# Side-chain replacements in a nanobody against a Lactobacillus MazF family protein

The target was a Lactobacillus protein of the MazF family toxin-antitoxin system.

Target sequence: MKINDVYTAYVAWNNGGKNRPILILKEDADNVYFYRITTKYKNKSRAMKAIRYPIVDWQKVGLNRKSYVVIDRPYQVKISLAEFNYVGRLTVNDIEGLKNFITNYQNRQKSKSKQ

Starting nanobody, numbered sequentially along the chain: QVQLVESGGGPVEAGGSLRLSCAASGRTSRVSAMAWFRQAPGKEREFLSVLFLSDDYTSIADSVKGRFTMSRDPAKITVYLQMNGLKPEDTAVYYCAADRFGIAFEPDDPSEYNDWGQGTQVTVSS

Modelled complex:
Amino acid sequence: MKINDVYTAYVAWNNGGKNRPILILKEDADNVYFYRITTKYKNKSRAMKAIRYPIVDWQKVGLNRKSYVVIDRPYQVKISLAEFNYVGRLTVNDIEGLKNFITNYQNRQKSKSKQ
Amino acid sequence: QVQLVESGGGPVEAGGSLRLSCAASGRTSRVSAMAWFRQAPGKEREFLSVLFLSDDYTSIADSVKGRFTMSRDPAKITVYLQMNGLKPEDTAVYYCAADRFGIAFEPDDPSEYNDWGQGTQVTVSS
């Protein structure tokens, strides 16, 4: 798995599981590091909307609905605990858009912590 | 598979403080996140806070930011909700919830959580 790849991750437990899209940040021998991808936006609080980057080229990536990268923090999962299926790769437009979105968010957080 | 027991609720005057506890027991080895919700009479369950056990990352709802703080006991699977500056509109049943496997992608959605406590009543008088 390479940076800016989009996969689905499936984690099962005794009576169910969920298959969720993720944006790959890195992979090491034991873990996958990622941002979450979600379709949820409209009914979220202002604070939750502020961490949701709208993927512009979501159709080109291979997602079937308008989707958002959630930039609250990197998540990790052990490779052995999940099934990963490739979806696609962010376009150059979205790679740059996401970078700018993260920078703008971080700048706003610095201003809030001084208040 | 995971049992959650909330405690620390009760009556309190406006401006007061309470500390809620939620102790997890049973098959807790795969609990990855714990969250607090509340439900006022006639309303939907409202998300308050989530804590991820792997790195103690917390997120708190804007409606209670600055008044409520979530934390945990490092020695056991117990989380706390410190509630300060309580108001009559904070009157609700407070619920603890647990997510197994660390994939609560929508931490404010009750359907993301596998296990729930029975709730503890908080009543704030004016």

All structures and binding effects described here came from computation rather than measurement.

## 1. F52Q and N114Y

The first trial combined F52Q in CDR2 with N114Y in CDR3, and predicted binding worsened. In the starting design, which served as the template, F52 lay against target R73 and Y75, and N114 against target W13. The variant could not be placed reliably. Losing the ring at 52 or adding bulk at 114 may have been responsible.

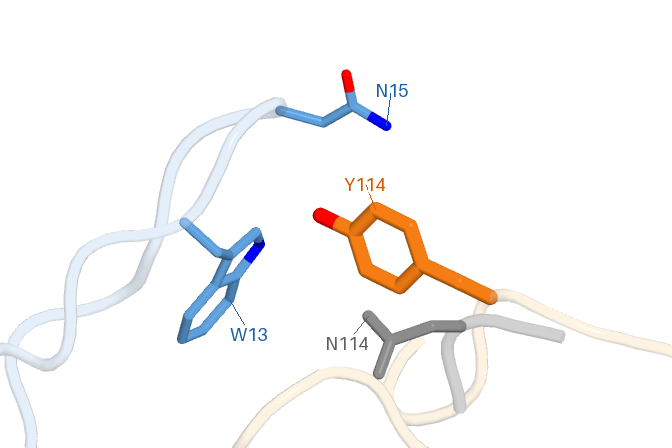
N114Y near target W13 and N15, with the old side chain gray, the new one orange and the target residues blue. Only one of the repeated predictions is pictured each time, with dashes for its possible hydrogen bonds; the text goes by what most predictions agree on, which may be fewer bonds.

## 2. F105T and D108S

Scoring of the CDR3 pair F105T and D108S placed it below the template in predicted binding. F105 had nestled among target R20, I22, F34 and R36, while D108 formed a salt bridge with target K44. No dependable complex emerged. The small polar side chains removed both a large nonpolar surface and a charge, and either loss could have mattered.

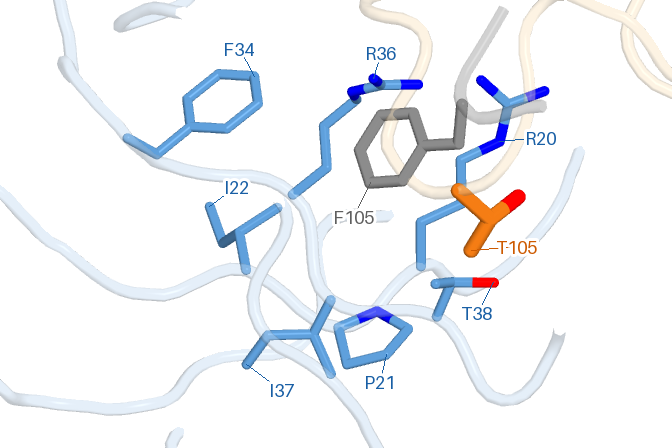
F105T with target R20, I22, F34 and R36.

## 3. F52I and D55S

The CDR2 replacements F52I and D55S weakened the predicted interaction. The template held target R73 through both the F52 ring and a salt bridge from D55. The variant's position was uncertain, plausibly because isoleucine offers arginine no aromatic face and serine offers it no opposite charge.

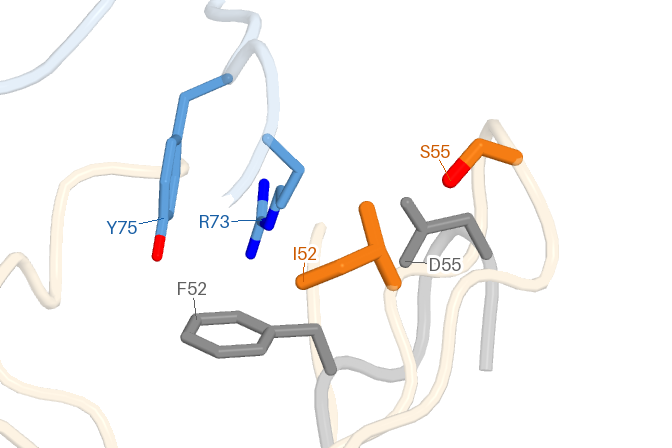
F52I and D55S with target R73 and Y75.

## 4. F101Y and N114D

With F101Y and N114D in CDR3, predicted binding improved. Y101 kept the phenylalanine's contacts with target V11 and W13 and also reached K18, while residue 114 left W13 and only grazed K18. Elsewhere, binder R30 and R100 settled against W13 and I103 against target R20, although S111 and E112 lost their polar bonds to K18. The added packing may have outweighed those losses, but neither replacement was tested alone. The variant became the template.

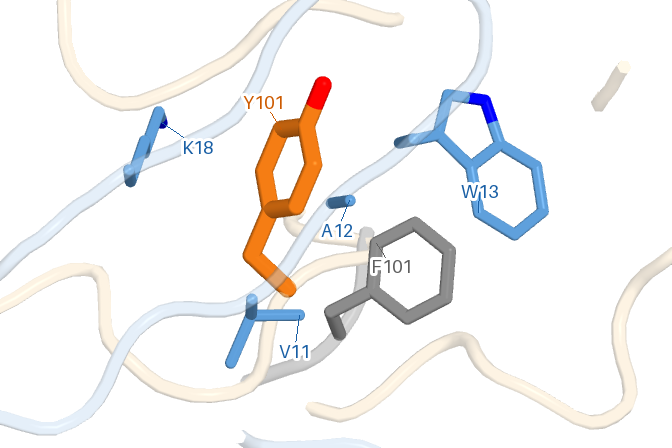
F101Y with target V11, W13 and K18.

## 5. Y57F and I103V

Scoring of Y57F in CDR2 with I103V in CDR3 put predicted binding far below the template's. Y57 had rested on target R73, and I103 on target V11, K18 and R20. The variant lost only a hydroxyl and a methylene group, yet had no reliable binding mode. Shortening residue 103 may have loosened the packing, but the contacts did not explain so large a decline.

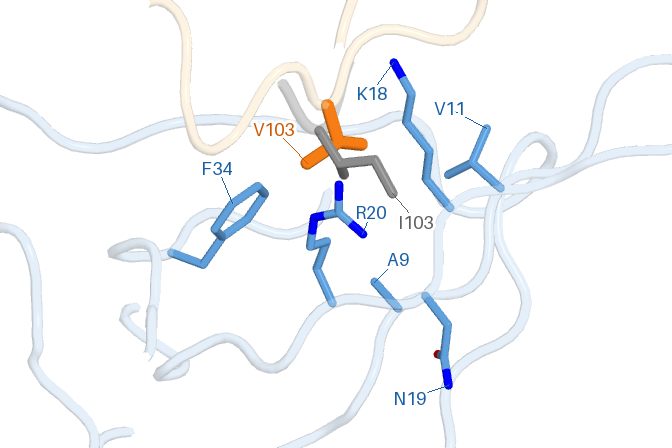
I103V with target V11, K18 and R20.

## 6. Y101W and F105K

The CDR3 replacements Y101W and F105K weakened the modelled interaction. W101 retained target V11 but exchanged W13 and K18 for N14. K105 preserved the backbone hydrogen bond to target R36 but lost all the phenylalanine's packing, and binder I103 slipped away from K18 and R20. A lysine probably suited this nonpolar, arginine-flanked patch poorly, although the bulkier tryptophan may have contributed.

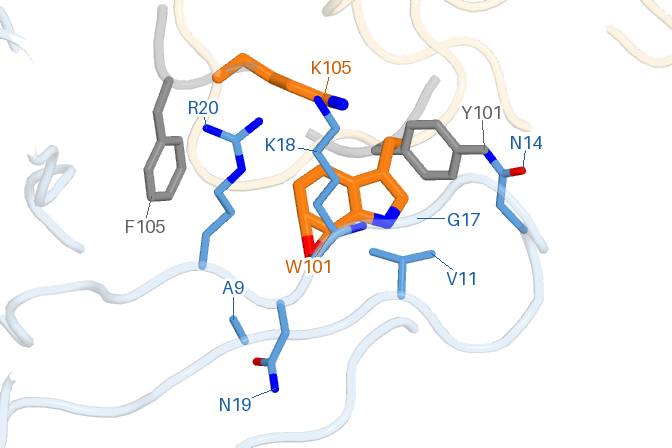
Y101W and F105K with target V11, N14, K18 and R20.

## 7. D56G, I103M and D109Y

This trial joined D56G in CDR2 to I103M and D109Y in CDR3, and predicted binding improved. Residue 56 had no persistent target contact before or after. M103 still lay against target V11, K18 and R20, and added a backbone hydrogen bond to R20. Y109 met target K40 and K44, where the aspartate had made no lasting contact.

Binder A104 also gained a backbone bond to target Y75, while R30 and R100 left W13 and Y101 left K18. Methionine's flexibility may have let the loop settle closer, and tyrosine offered a surface for the lysines' hydrocarbon stems, but their contributions were not separated. All three replacements entered the template.

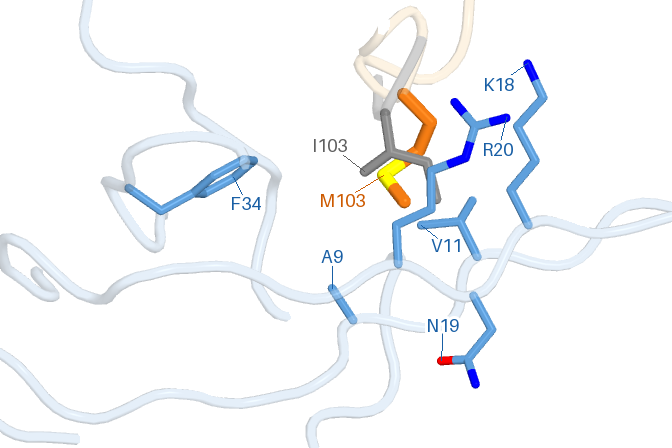
I103M with target V11, K18, R20 and F34.

## 8. D55N

Scoring of D55N alone placed it far below the template in predicted binding. D55 in CDR2 had formed a salt bridge with target R73, and the variant could not be positioned with confidence. Because asparagine keeps nearly the same shape without the charge, the result suggested that the charge itself mattered, in keeping with the earlier variant containing D55S.

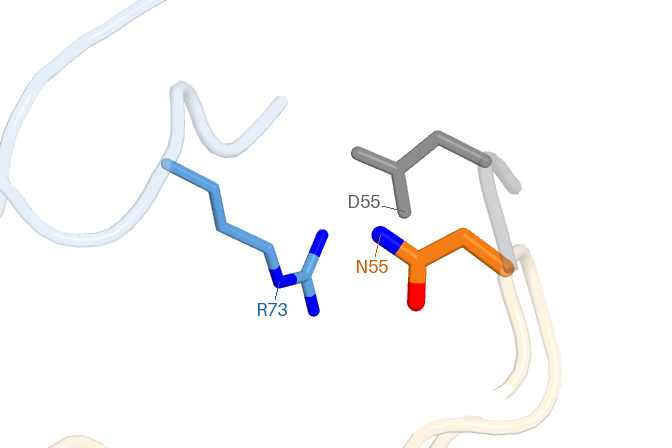
D55N with target R73.

## 9. Y57K

Y57K greatly weakened the predicted interaction. The CDR2 tyrosine had lain against target R73, and no credible complex was obtained with lysine. Losing the ring and placing a positive charge beside arginine were both likely penalties. Neither would account for the earlier Y57F result, which was confounded by I103V.

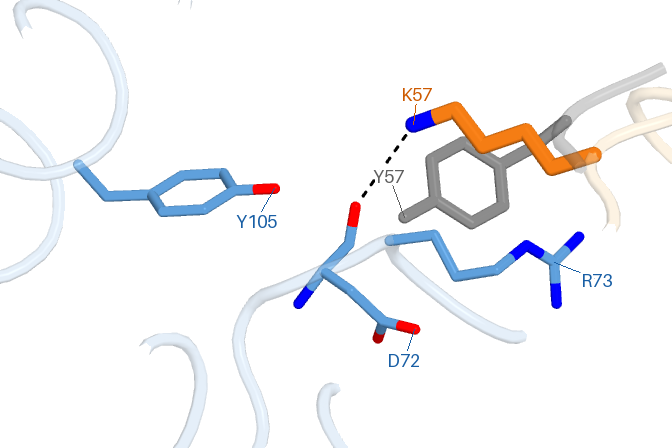
Y57K with target D72 and R73.

## 10. Y101S

With Y101S in CDR3, predicted binding held about level. Serine gave up the tyrosine's contact with target V11, kept W13 and formed a hydrogen bond to K18, while binder D114 moved against W13. These gains may have offset the missing ring, which evidently was not essential here. The template retained Y101.

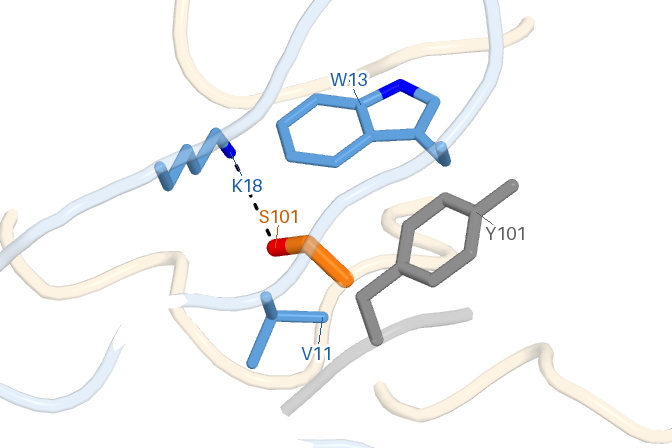
Y101S with target V11, W13 and K18.

## 11. Y101F, E106T and Y109L

Scoring of the CDR3 replacements Y101F, E106T and Y109L put predicted binding far below the template's. Y101 had contacted target V11 and W13, and Y109 target K40 and K44. E106 had formed a hydrogen bond to target T38 and salt bridges to K44 and R52. The variant had no trustworthy placement. Since the starting design accommodated F101, the lost charge at 106 was the likeliest cause, though it was not isolated.

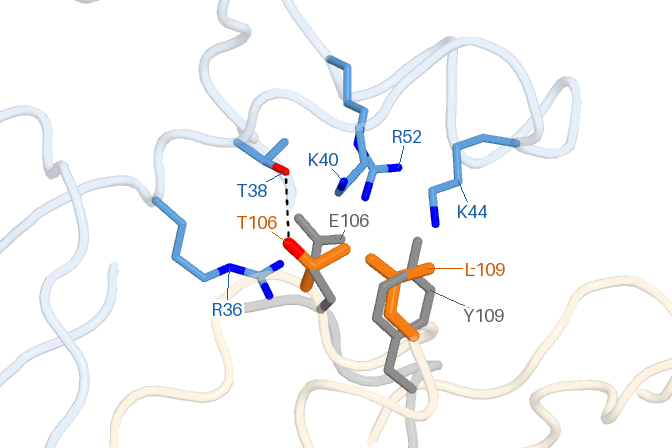
E106T and Y109L with target T38, K40, K44 and R52.

## 12. P107L

P107L in CDR3 strengthened the predicted interaction. Proline had only brushed target R36 and Y75, and leucine added no more than a faint contact with D72. These contacts hardly explained the gain, which might instead have come from releasing proline's constraint on the backbone. L107 was carried forward.

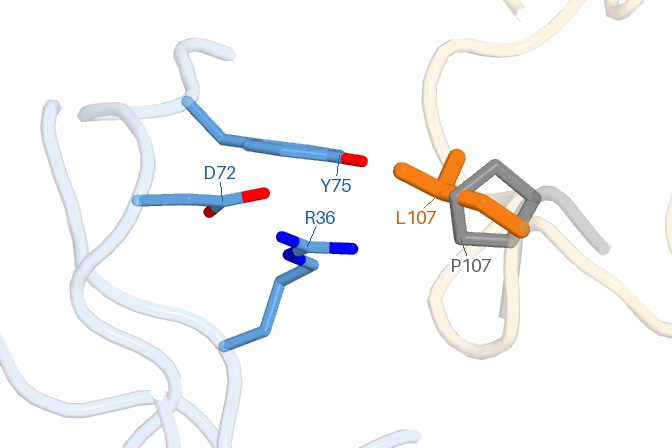
P107L with target R36, D72 and Y75.

## 13. Y57K and E112Y

When Y57K in CDR2 was paired with E112Y in CDR3, predicted binding worsened sharply. Y57 had rested on target R73, while E112 formed a salt bridge with target R20 and a backbone hydrogen bond to K18. The variant's placement was unresolved. Tyrosine could not preserve that salt bridge, but Y57K had already caused a large decline alone, so the effect of E112Y remained unknown.

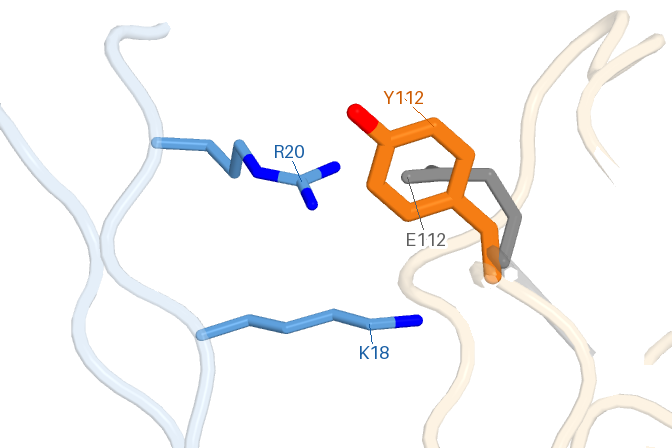
E112Y with target K18 and R20, shown with the variant laid onto the template's pose.

## 14. R30S and F52Y

Scoring of R30S in CDR1 with F52Y in CDR2 placed the pair above the template in predicted binding. S30 gave up the arginine's contact with target L81. Y52 stayed against target Y75, no longer packed on R73, and formed a hydrogen bond to R36.

Binder G102 and A104 gained backbone bonds to R36, and R100 returned to target W13. In exchange, the S54 bond to R73, the A104 bond to Y75 and the M103 contact with target A9 were lost. The new hydroxyl may have helped organize a network around R36, though R30S could also have contributed. Both replacements were kept.

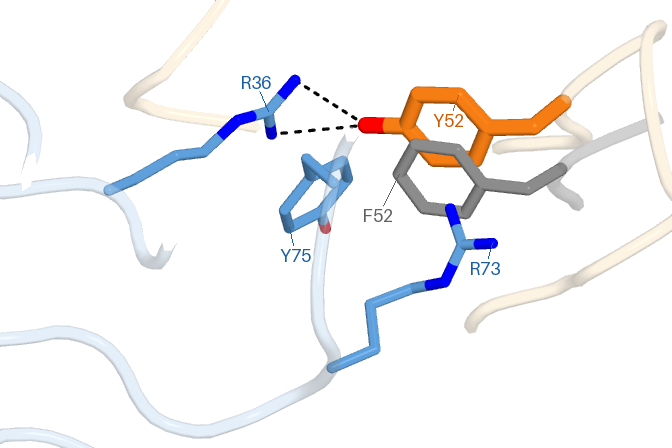
F52Y with target R36, R73 and Y75.

## 15. E106D and Y109I

E106D and Y109I in CDR3 strengthened the predicted interaction. Although shorter, D106 preserved the hydrogen bond to target T38, the contact with K40 and the salt bridges to K44 and R52. I109 kept K40 but lost K44. No new contact explained the gain, but the result supported a need for charge rather than length at 106. Both replacements were retained.

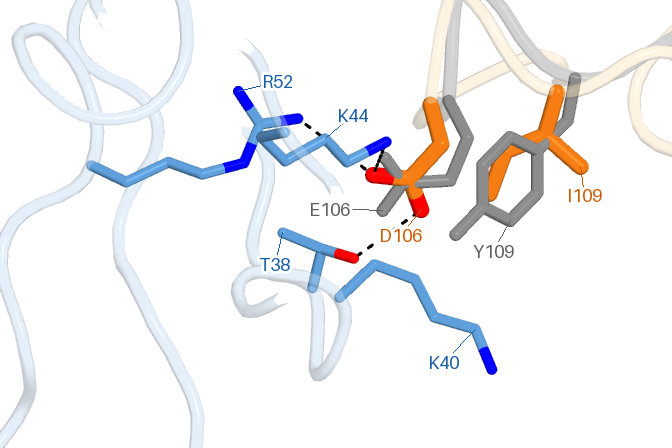
E106D and Y109I with target T38, K40, K44 and R52.

## The final design and the target's preferences

The last variant was the best overall, with a confidently modelled interface and far better predicted binding than the start. It carried R30S, F52Y, D56G, F101Y, I103M, E106D, P107L, D109I and N114D.

Final sequence: QVQLVESGGGPVEAGGSLRLSCAASGRTSSVSAMAWFRQAPGKEREFLSVLYLSDGYTSIADSVKGRFTMSRDPAKITVYLQMNGLKPEDTAVYYCAADRYGMAFDLDIPSEYDDWGQGTQVTVSS

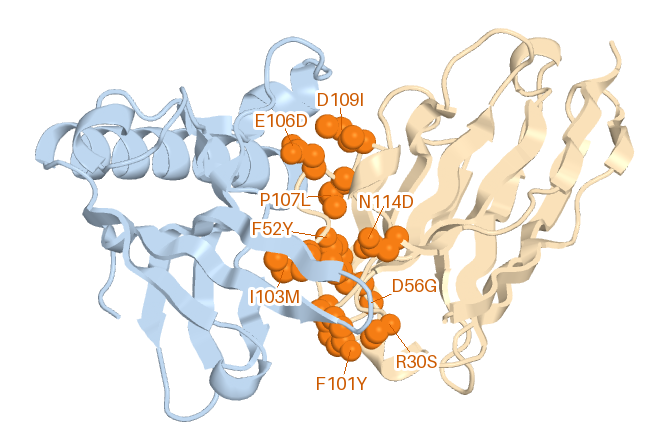
The final complex, with the target pale blue, the binder pale orange and the side chains that differ from the start as orange spheres.

The predictions favored acidic binder residues facing the target's basic surface: D55 at R73, D106 at K44 and R52, D108 at K44, E112 at R20 and D114 at K18. Of these, only the charge at 55 was tested in isolation.

They also favored tyrosine at 57 against target R73, and tyrosine at 52 joining the CDR3 backbone in bonding to R36. The central packing came from flexible, nonpolar M103 against target V11, K18 and R20, and aromatic F105 against R20, I22, F34 and R36. Leucine was preferred to proline at 107, isoleucine suited 109, and either tyrosine or serine served at 101.

The clearest changes to avoid were removing the charge at 55 and placing lysine at 57. On the weaker evidence of combined replacements, the predictions also disfavored neutralizing 106 or 108, shortening 103, and losing the ring at 52 or 105.